The target is a DUF1367 family protein.

Target sequence: MSDRHLYRYTPDGFRPYNDKAQEQAGKMKLGDVVELKPTRVRNPRYHRLYFAILKLISENSDPHLTPDAALYFAKVGAGCGEWIDTGRKQLFVPGSISFASMDDEAFQAFVQASIPPLCARFMNDTAPETVIAEAMALAN

Starting minibinder: QSEDYKGIKNEAQYAKAAQELYKEVRKLIKQIVAVYGTMTKKQKKAFEKQLKKFQKNYKILKKIAKKLGLSEEEITMLKDVKQNIDVVKILLD

Here is the predicted structure of the unmutated complex.
């Protein structure tokens, strides 16, 4: 659990986004002057949604994929990795999608690139939007 | 040289250790590829010893992640490590 004080930028300024920020704002007095050094927060909920999407694909795939296999083929389809040629064997070496390896923008690009190939190859060309919507419904 | 990761007390220290393990596994992959068609039995045994070491380190980091209560997104690097360990297994099979 994060102890961060999160604020959302709105037309009316920064508004408390989580309970910690609400508590902090409630302690302020009208007219207080504070220094803000805002940093955009990486969105861990987007990572959680993506792995829910992979689980849904895994559960509904033909031929059947384990969640690990779904991630492997996601990386193949999105080009997240390197193809190597040993002279006798061509092999895909998967890259990293972790927070340490990708910023939010790169991860979003990976997610968007990875889902259509999985749907086409393993889900009888089910529309990616359908899979995403189902995963969002289940994640709640 | 042996990693027991006793100093890891938080997500940041965990993430650094996991990133280091990932880099070590990728280095091993490159070493194996460089000699793939000419690998001697002695070289294969040495690579298999490194593979076993990395599998052990992966298991230790996985247990630490559970002890720290790390979220799915915080353990993504371990999934990446596991995938690359599996590549080593395929190359040595």
């Amino acid at each position: 659990m994060s102890d961060r004080h999160l604020y959302r930028y709105t037309p009316d300024g920064f508004r408390p986004y989580n309970d910690k920020a609400q508590e902090q704002a409630g302690k302020m007095k009208l007219g207080d002057v504070v220094e803000l050094k805002p940093t955009r927060v990486r969105n861990p909920r987007y990572h959680r949604l993506y792995f829910a999407i992979l689980k849904l694909i895994s559960e509904n795939s033909d031929p059947h994929l384990t969640p690990d296999a779904a991630l492997y083929f996601a990386k193949v389809g999105a080009g997240c990795g390197e193809w190597i040629d040993t002279g006798r064997k061509q092999l895909f070496v998967p890259g990293s999608i972790s927070f340490a390896s990708m910023d939010d923008e790169a991860f979003q690009a990976f997610v968007q690139a990875s889902i259509p190939p999985l749907c086409a190859r393993f889900m009888n060309d089910t529309a990616p939007e359908t899979v995403i919507a189902e995963a969002m419904a289940l994640a709640n | 040289q042996s990693e027991d990761y006793k100093g890891i007390k938080n997500e940041a220290q965990y993430a650094k250790a996991a990133q280091e393990l990932y880099k070590e596994v990728r280095k091993l992959i490159k070493q194996i590829v460089a000699v793939y068609g000419t690998m001697t039995k002695k070289q294969k045994k040495a690579f298999e010893k490194q593979l076993k070491k990395f599998q052990k380190n992966y298991k230790i980091l996985k247990k630490i992640a559970k002890k720290l209560g790390l979220s799915e997104e915080e353990i993504t690097m371990l999934k990446d490590v596991k995938q690359n360990i599996d590549v080593v297994k395929i190359l040595l099979d």

Every structure and binding outcome here is computed, not measured.

Step 1, p.Gln19Leu + p.Arg26Glu + p.Gln83Ala + p.Asn84Lys, is predicted to impair binding relative to the starting design, which remains the incumbent. In binder helix 2, Arg26 forms a salt bridge with target Glu82 and a hydrogen bond to the target's Pro94 backbone; glutamate keeps neither. In helix 4, Ala83 cannot make Gln83's hydrogen bond to target Lys75. Lys84 preserves a bond to Pro94 and Leu19 sits closer against target Ala100, but the polar losses probably weigh more.

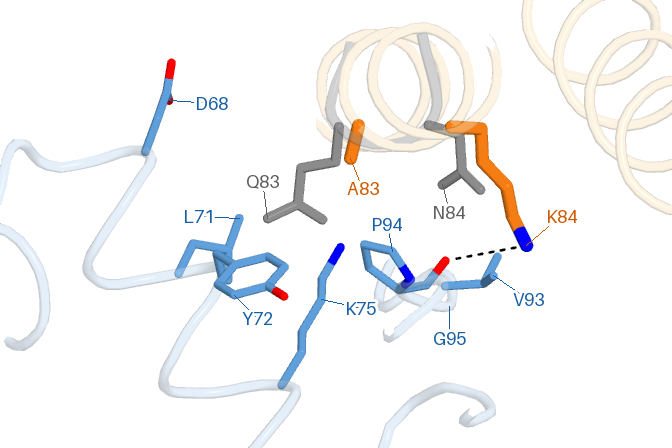
Swaps p.Gln83Ala + p.Asn84Lys near target Lys75 and Pro94, with old side chains gray, new ones orange and target residues blue. Throughout, dashed lines are the polar contacts of just the one model drawn; the description keeps to bonds found in a majority of the models.

Step 2, p.Gln19Phe + p.Arg26Gln + p.Asp80Arg, is strongly disfavored by the calculation. No reliable pose emerges. In the incumbent, Asp80 of helix 4 pairs with target Lys75 and hydrogen-bonds to target Ser96 and the Ile97 backbone. Arginine would bring a positive charge beside that lysine, a plausible cause, although the helix 2 swaps may contribute.

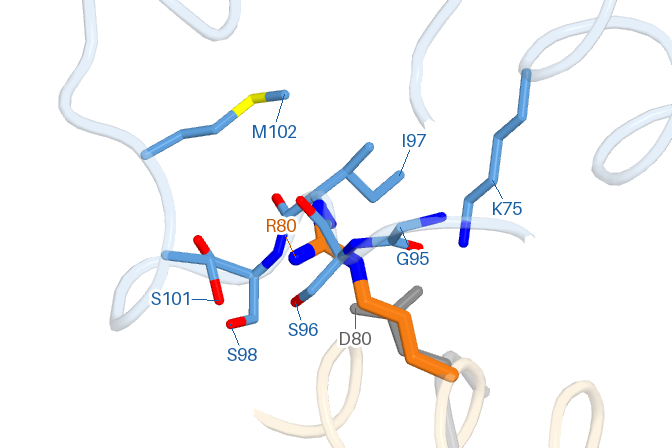
Swap p.Asp80Arg laid onto the incumbent's pose, near target Lys75, Ser96 and Ile97.

In step 3, p.Tyr36Asp + p.Glu73Asp is predicted to be harmless but no improvement, so the incumbent stays. Binder loop residue Tyr36 rests on target Thr86; aspartate adds a hydrogen bond there and a salt bridge to target Arg88. Shortening Glu73 in helix 4 gives up the target's Arg48, Pro44 and Phe99, leaving His47. Gain and loss may cancel.

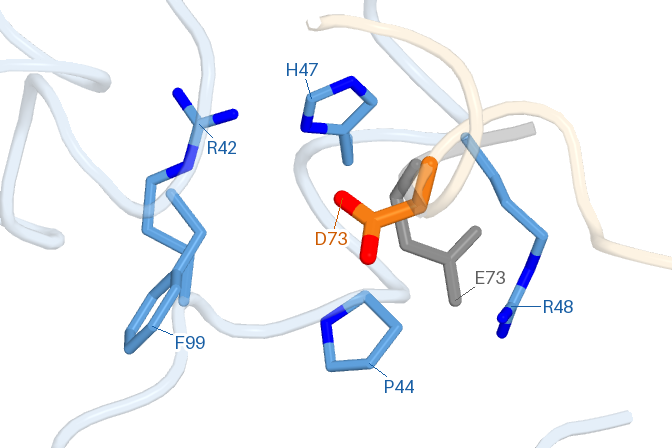
Swap p.Glu73Asp with target Pro44, His47, Arg48 and Phe99.

Step 4 makes p.Gln83Arg + p.Val87Ile, and the variant is far less likely to bind, by the model. Its placement is uncertain. The incumbent's Gln83 bonds to target Lys75, while Val87, a helical turn away, touches target Val93. Charge repulsion from arginine or crowding by the larger side chains could be responsible.

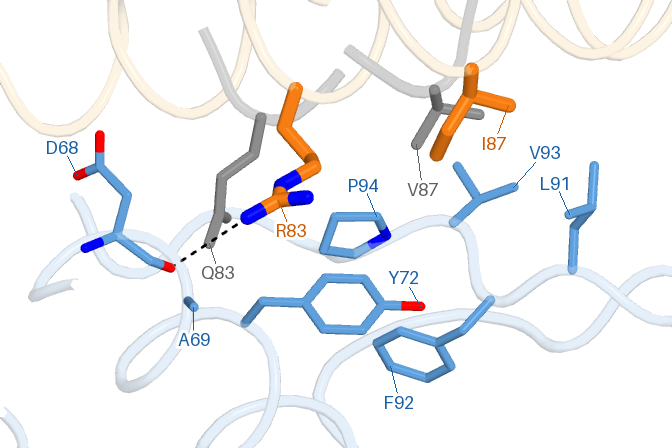
Swaps p.Gln83Arg + p.Val87Ile near target Asp68, Tyr72, Val93 and Pro94.

Step 5, p.Val33Leu + p.Met77Lys + p.Asp80Ser + p.Ile90Val, is predicted to be very harmful. With no trustworthy complex, only the old contacts offer clues. Serine removes the charge facing target Lys75, and the swaps at 77 and 90 alter side chains lying against target Ser98 and Leu91. Losing the acid is a reasonable suspect, though it is not isolated.

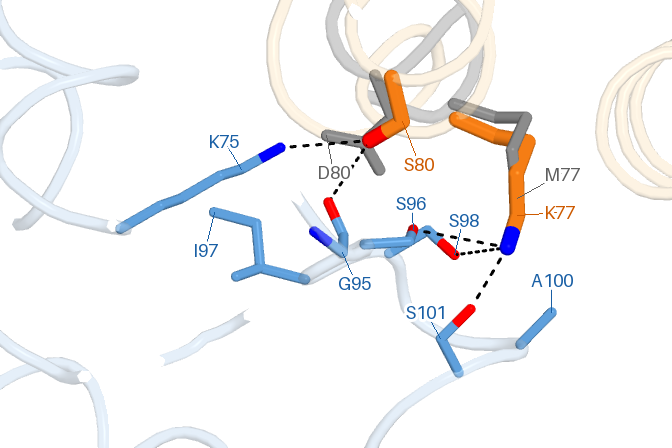
Swaps p.Met77Lys + p.Asp80Ser beside target Lys75, Ser96 and Ser98.

Step 6, p.Lys53Glu + p.Leu70Ala, is favored by the calculation and becomes the incumbent. Neither position, in binder helix 3 and the following loop, holds a lasting contact with the target before or after. Elsewhere, binder Thr76 gains a hydrogen bond to target His47. The effect may be indirect, since the swapped residues' contacts do not explain it.

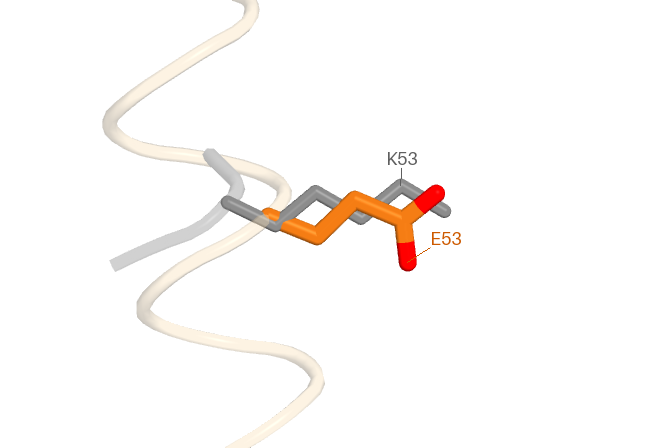
Swap p.Lys53Glu, with no target residue close enough to draw.

In step 7, p.Gln19Phe + p.Tyr22Ala + p.Glu73Asp is far inferior by the score. Binder Tyr22, in helix 2, lies against target Ser96 and bonds to its backbone; alanine does neither. Binder Asn84 also loses its bond to target Pro94. Phe19 meets target Ala100, and Asp73 trades the target's Pro44, His47 and Arg48 for a bond to the Phe99 backbone. A looser hold around Pro94 and Ser96 may explain the drop.

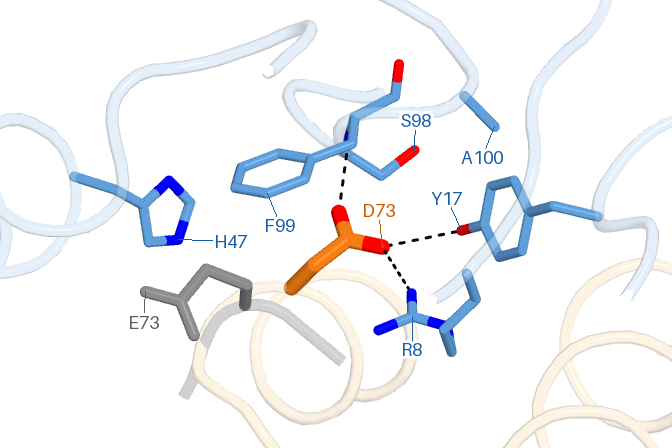
Swap p.Glu73Asp near target His47 and Phe99, with the old binder laid onto the new pose.

Step 8, p.Ala65Val + p.Glu73Asp + p.Asn84Gln + p.Asp93Ala, is predicted to improve binding, and all four swaps carry forward. Asp73 again exchanges the salt bridge with target Arg48 for a bond to the target's Phe99 backbone. Gln84 keeps the bond to target Pro94 using a longer amide side chain, while Val65 and Ala93 make no stable target contact. Binder Glu72 now touches target His47, and binder Lys79 pairs with target Asp68. These gains may outweigh the loss of binder Tyr22's hydrogen bond and Met77's packing, but no single swap can take the credit.

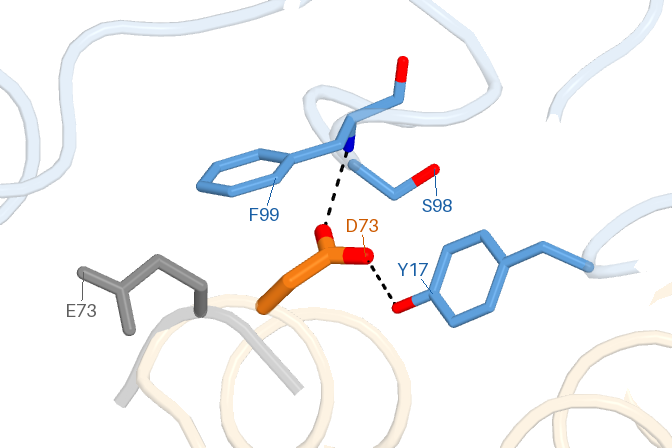
Swap p.Glu73Asp near target Tyr17, Ser98 and Phe99, with the old binder laid onto the new pose.

Step 9 makes p.Glu11Tyr + p.Arg26Glu + p.Tyr36Asn + p.Gln83His, which the calculation disfavors. His83 keeps the bond to target Lys75 and adds one to the Asp68 backbone, Tyr11 reaches target Arg4, and Asn36 replaces packing with a bond to the target's Thr86 backbone. However, the pose shifts, Glu26 lacks arginine's bond to target Pro94, and binder Asp73 leaves target Phe99. The new contacts apparently do not compensate.

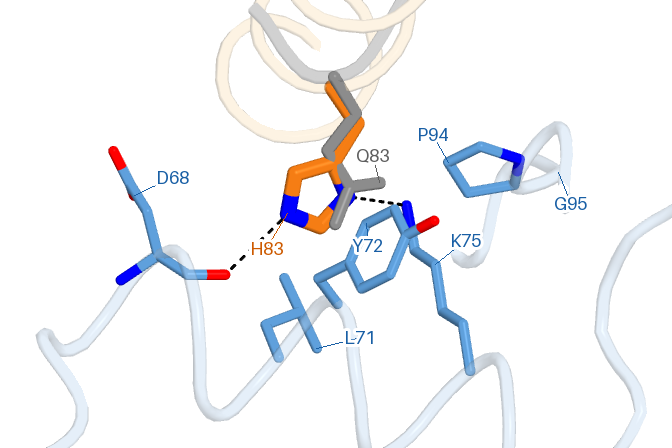
Swap p.Gln83His among target Asp68, Leu71, Tyr72, Lys75 and Pro94.

Step 10, p.Gln19Leu + p.Tyr36Arg + p.Asp73Tyr + p.Lys79Arg, is predicted to impair binding severely. Tyr73 abandons target Phe99 for the region around Arg42, Pro44 and His47, and Arg79, though still positive, loses the salt bridge to target Asp68. Arg36 bonds to the target's Asp85 backbone, and Leu19 stays clear of the target. Binder Arg26 and Ile90 also lose hydrogen bonds, suggesting that the bulkier residues disturb how the binder sits.

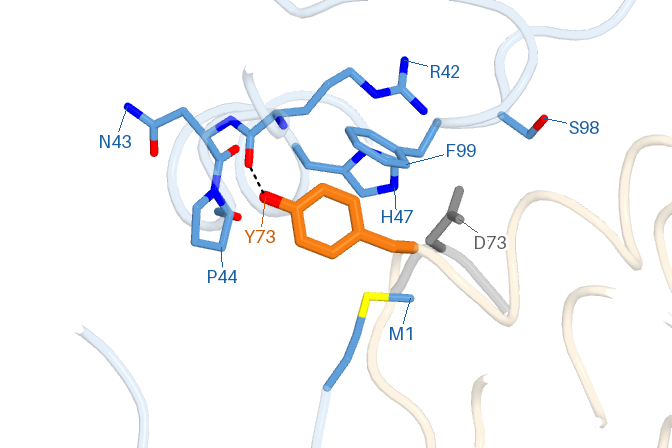
Swap p.Asp73Tyr with target Arg42, Asn43, Pro44, His47 and Phe99.

In step 11, p.Ala15Leu + p.Asp80Glu + p.Ile90Glu is superior by the score and becomes the incumbent. Glu80 retains aspartate's links to target Lys75, Ser96 and Ile97. Glu90 still lies against target Leu91 and keeps its backbone bond to target Lys89, while its carboxylate adds a salt bridge to that lysine. Leu15, in helix 2, has no persistent target contact. The new charge pair may help, but its share is not isolated.

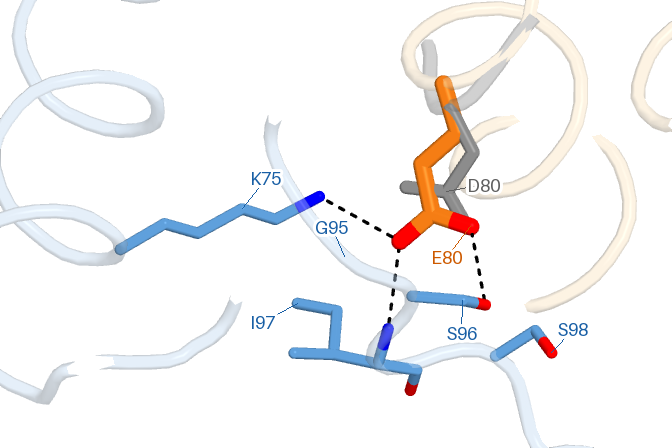
Swap p.Asp80Glu beside target Lys75, Ser96 and Ile97.

Step 12, p.Glu80Met + p.Gln83Glu + p.Glu90Trp, is less likely to bind, by the model. Met80 still touches target Ser96 and Ile97 but loses the acid's polar bonds. Glu83 takes over the salt bridge to target Lys75, and Trp90 meets target Lys89 without pairing charges. Binder Asp86 also ends up near the like-charged target Asp68. An acid one turn along the helix seems a poor substitute for one at 80.

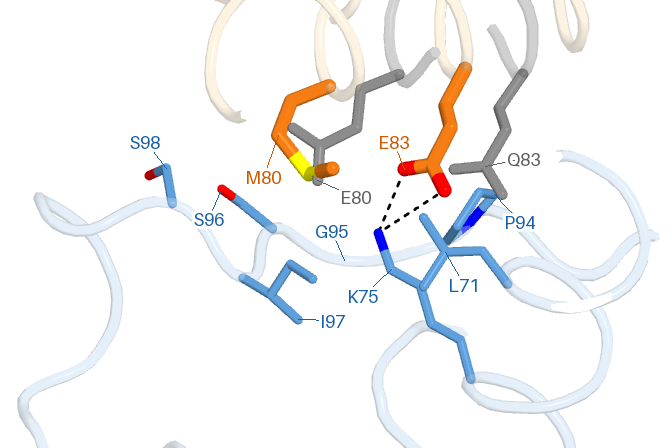
Swaps p.Glu80Met + p.Gln83Glu near target Lys75, Pro94, Ser96 and Ile97.

Step 13 makes p.Val33Ile + p.Glu80Lys, a pair predicted to be very harmful. The model cannot place the variant with confidence. Binder Val33 touches target Ile84, and isoleucine is a modest enlargement. The charge reversal is the likelier cause, as lysine would face target Lys75 and cannot accept hydrogen bonds as glutamate does.

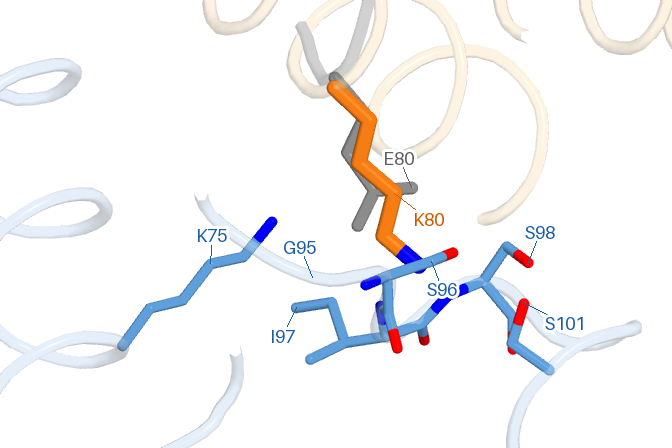
Swap p.Glu80Lys laid onto the incumbent's pose, near target Lys75, Ser96 and Ile97.

In step 14, the calculation strongly disfavors p.Thr76Tyr + p.Lys79Leu + p.Glu80Thr + p.Val87Ile. Packing broadens along helix 4: Tyr76 keeps the bond to target His47 and reaches target Phe51, while Ile87 adds target Leu91 and Pro94. But Leu79 cannot pair with target Asp68, Thr80 offers target Lys75 only a neutral hydrogen bond, and binder Glu72 loses a salt bridge with target Arg48. Extra packing seems unable to replace these charge pairs.

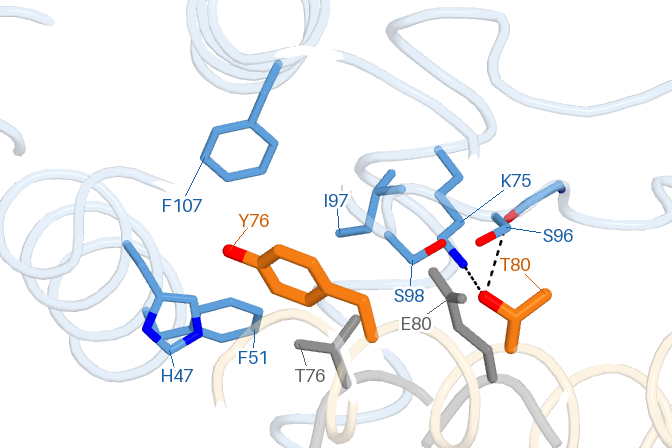
Swaps p.Thr76Tyr + p.Glu80Thr with target His47, Phe51, Lys75 and Ser96.

Step 15, p.Tyr36Glu + p.Thr76Phe + p.Gln83Val + p.Glu90Asp, is far inferior by the score. Phe76 reaches target Phe51 and Leu71 but lacks threonine's hydroxyl for bonding to His47. Val83 cannot bond to target Lys75, and the shorter Asp90 no longer holds target Lys89 or Leu91. Glu36 gains a salt bridge with target Arg88, probably too little to offset the losses along helix 4.

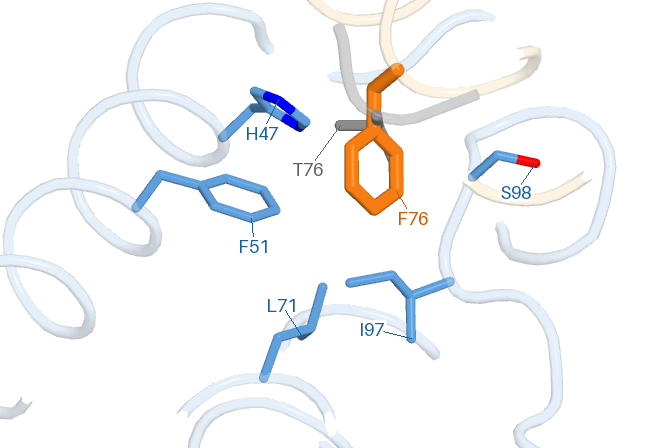
Swap p.Thr76Phe among target His47, Phe51, Leu71 and Ile97.

Step 16, p.Glu90Arg + p.Leu91Ala, is predicted to be roughly neutral, and the incumbent stays. Arg90 loses the salt bridge to target Lys89 but keeps the backbone bond and leans on target Tyr72. Binder Ala91 still touches target Leu91, and binder Tyr36 picks up a hydrogen bond to Lys89. The salt bridge at 90 therefore looks replaceable.

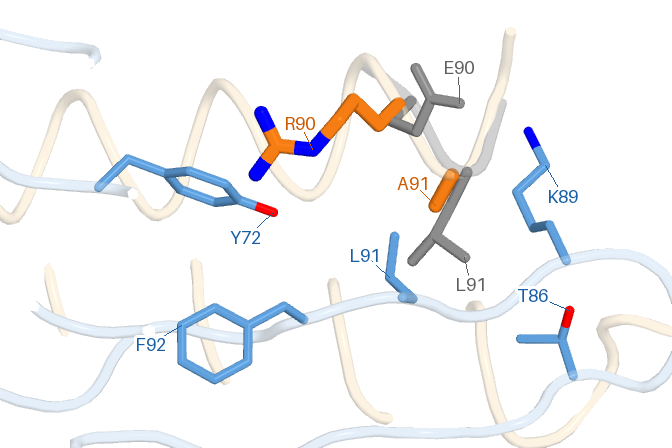
Swaps p.Glu90Arg + p.Leu91Ala near target Tyr72, Lys89 and Leu91.

The best design overall is the incumbent from step 11, combining the swaps of steps 6, 8 and 11. By the model, it is far more likely to bind than the starting design, and its interface is predicted with confidence.

Final sequence: QSEDYKGIKNEAQYLKAAQELYKEVRKLIKQIVAVYGTMTKKQKKAFEKQLKEFQKNYKILKKIVKKLGASEDEITMLKEVKQQIDVVKELLA

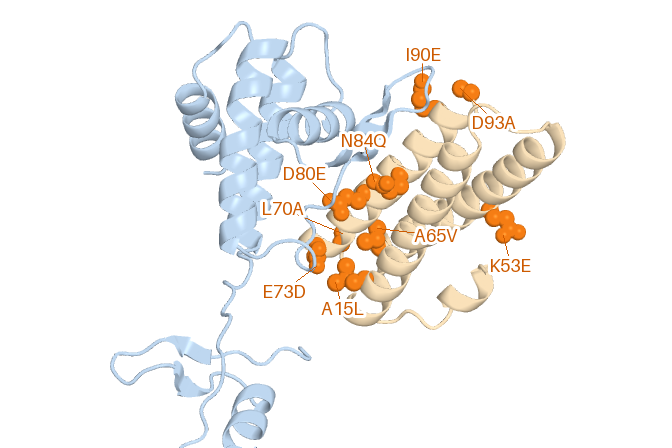
The whole final complex, with the target pale blue, the binder pale orange and side chains that differ from the start as orange spheres.

The predictions favor a binder that lays helix 4 along the target's Leu91 to Phe99 stretch and the neighboring helices. The clearest preference is for aspartate or glutamate at binder position 80, facing target Lys75, Ser96 and the Ile97 backbone, with glutamine at 83 also bonding to Lys75. Every variant departing from these fares worse, though always alongside other swaps.

Around that center, the favored design has Arg26 and an amide at 84 for the target's Pro94 backbone, Asp73 for its Phe99 backbone, and Thr76 for its His47. Binder Glu72 and Lys79 complement the charges of target Arg48 and Asp68. Nonpolar side chains at 33, 87 and 91 cover the target's strand residues Ile84, Val93 and Leu91, while binder positions 36 and 90 tolerate some variety. The predictions argue against positive charge near target Lys75, an acid at 26, and trading helix 4's hydrogen bonds and salt bridges for hydrophobic bulk.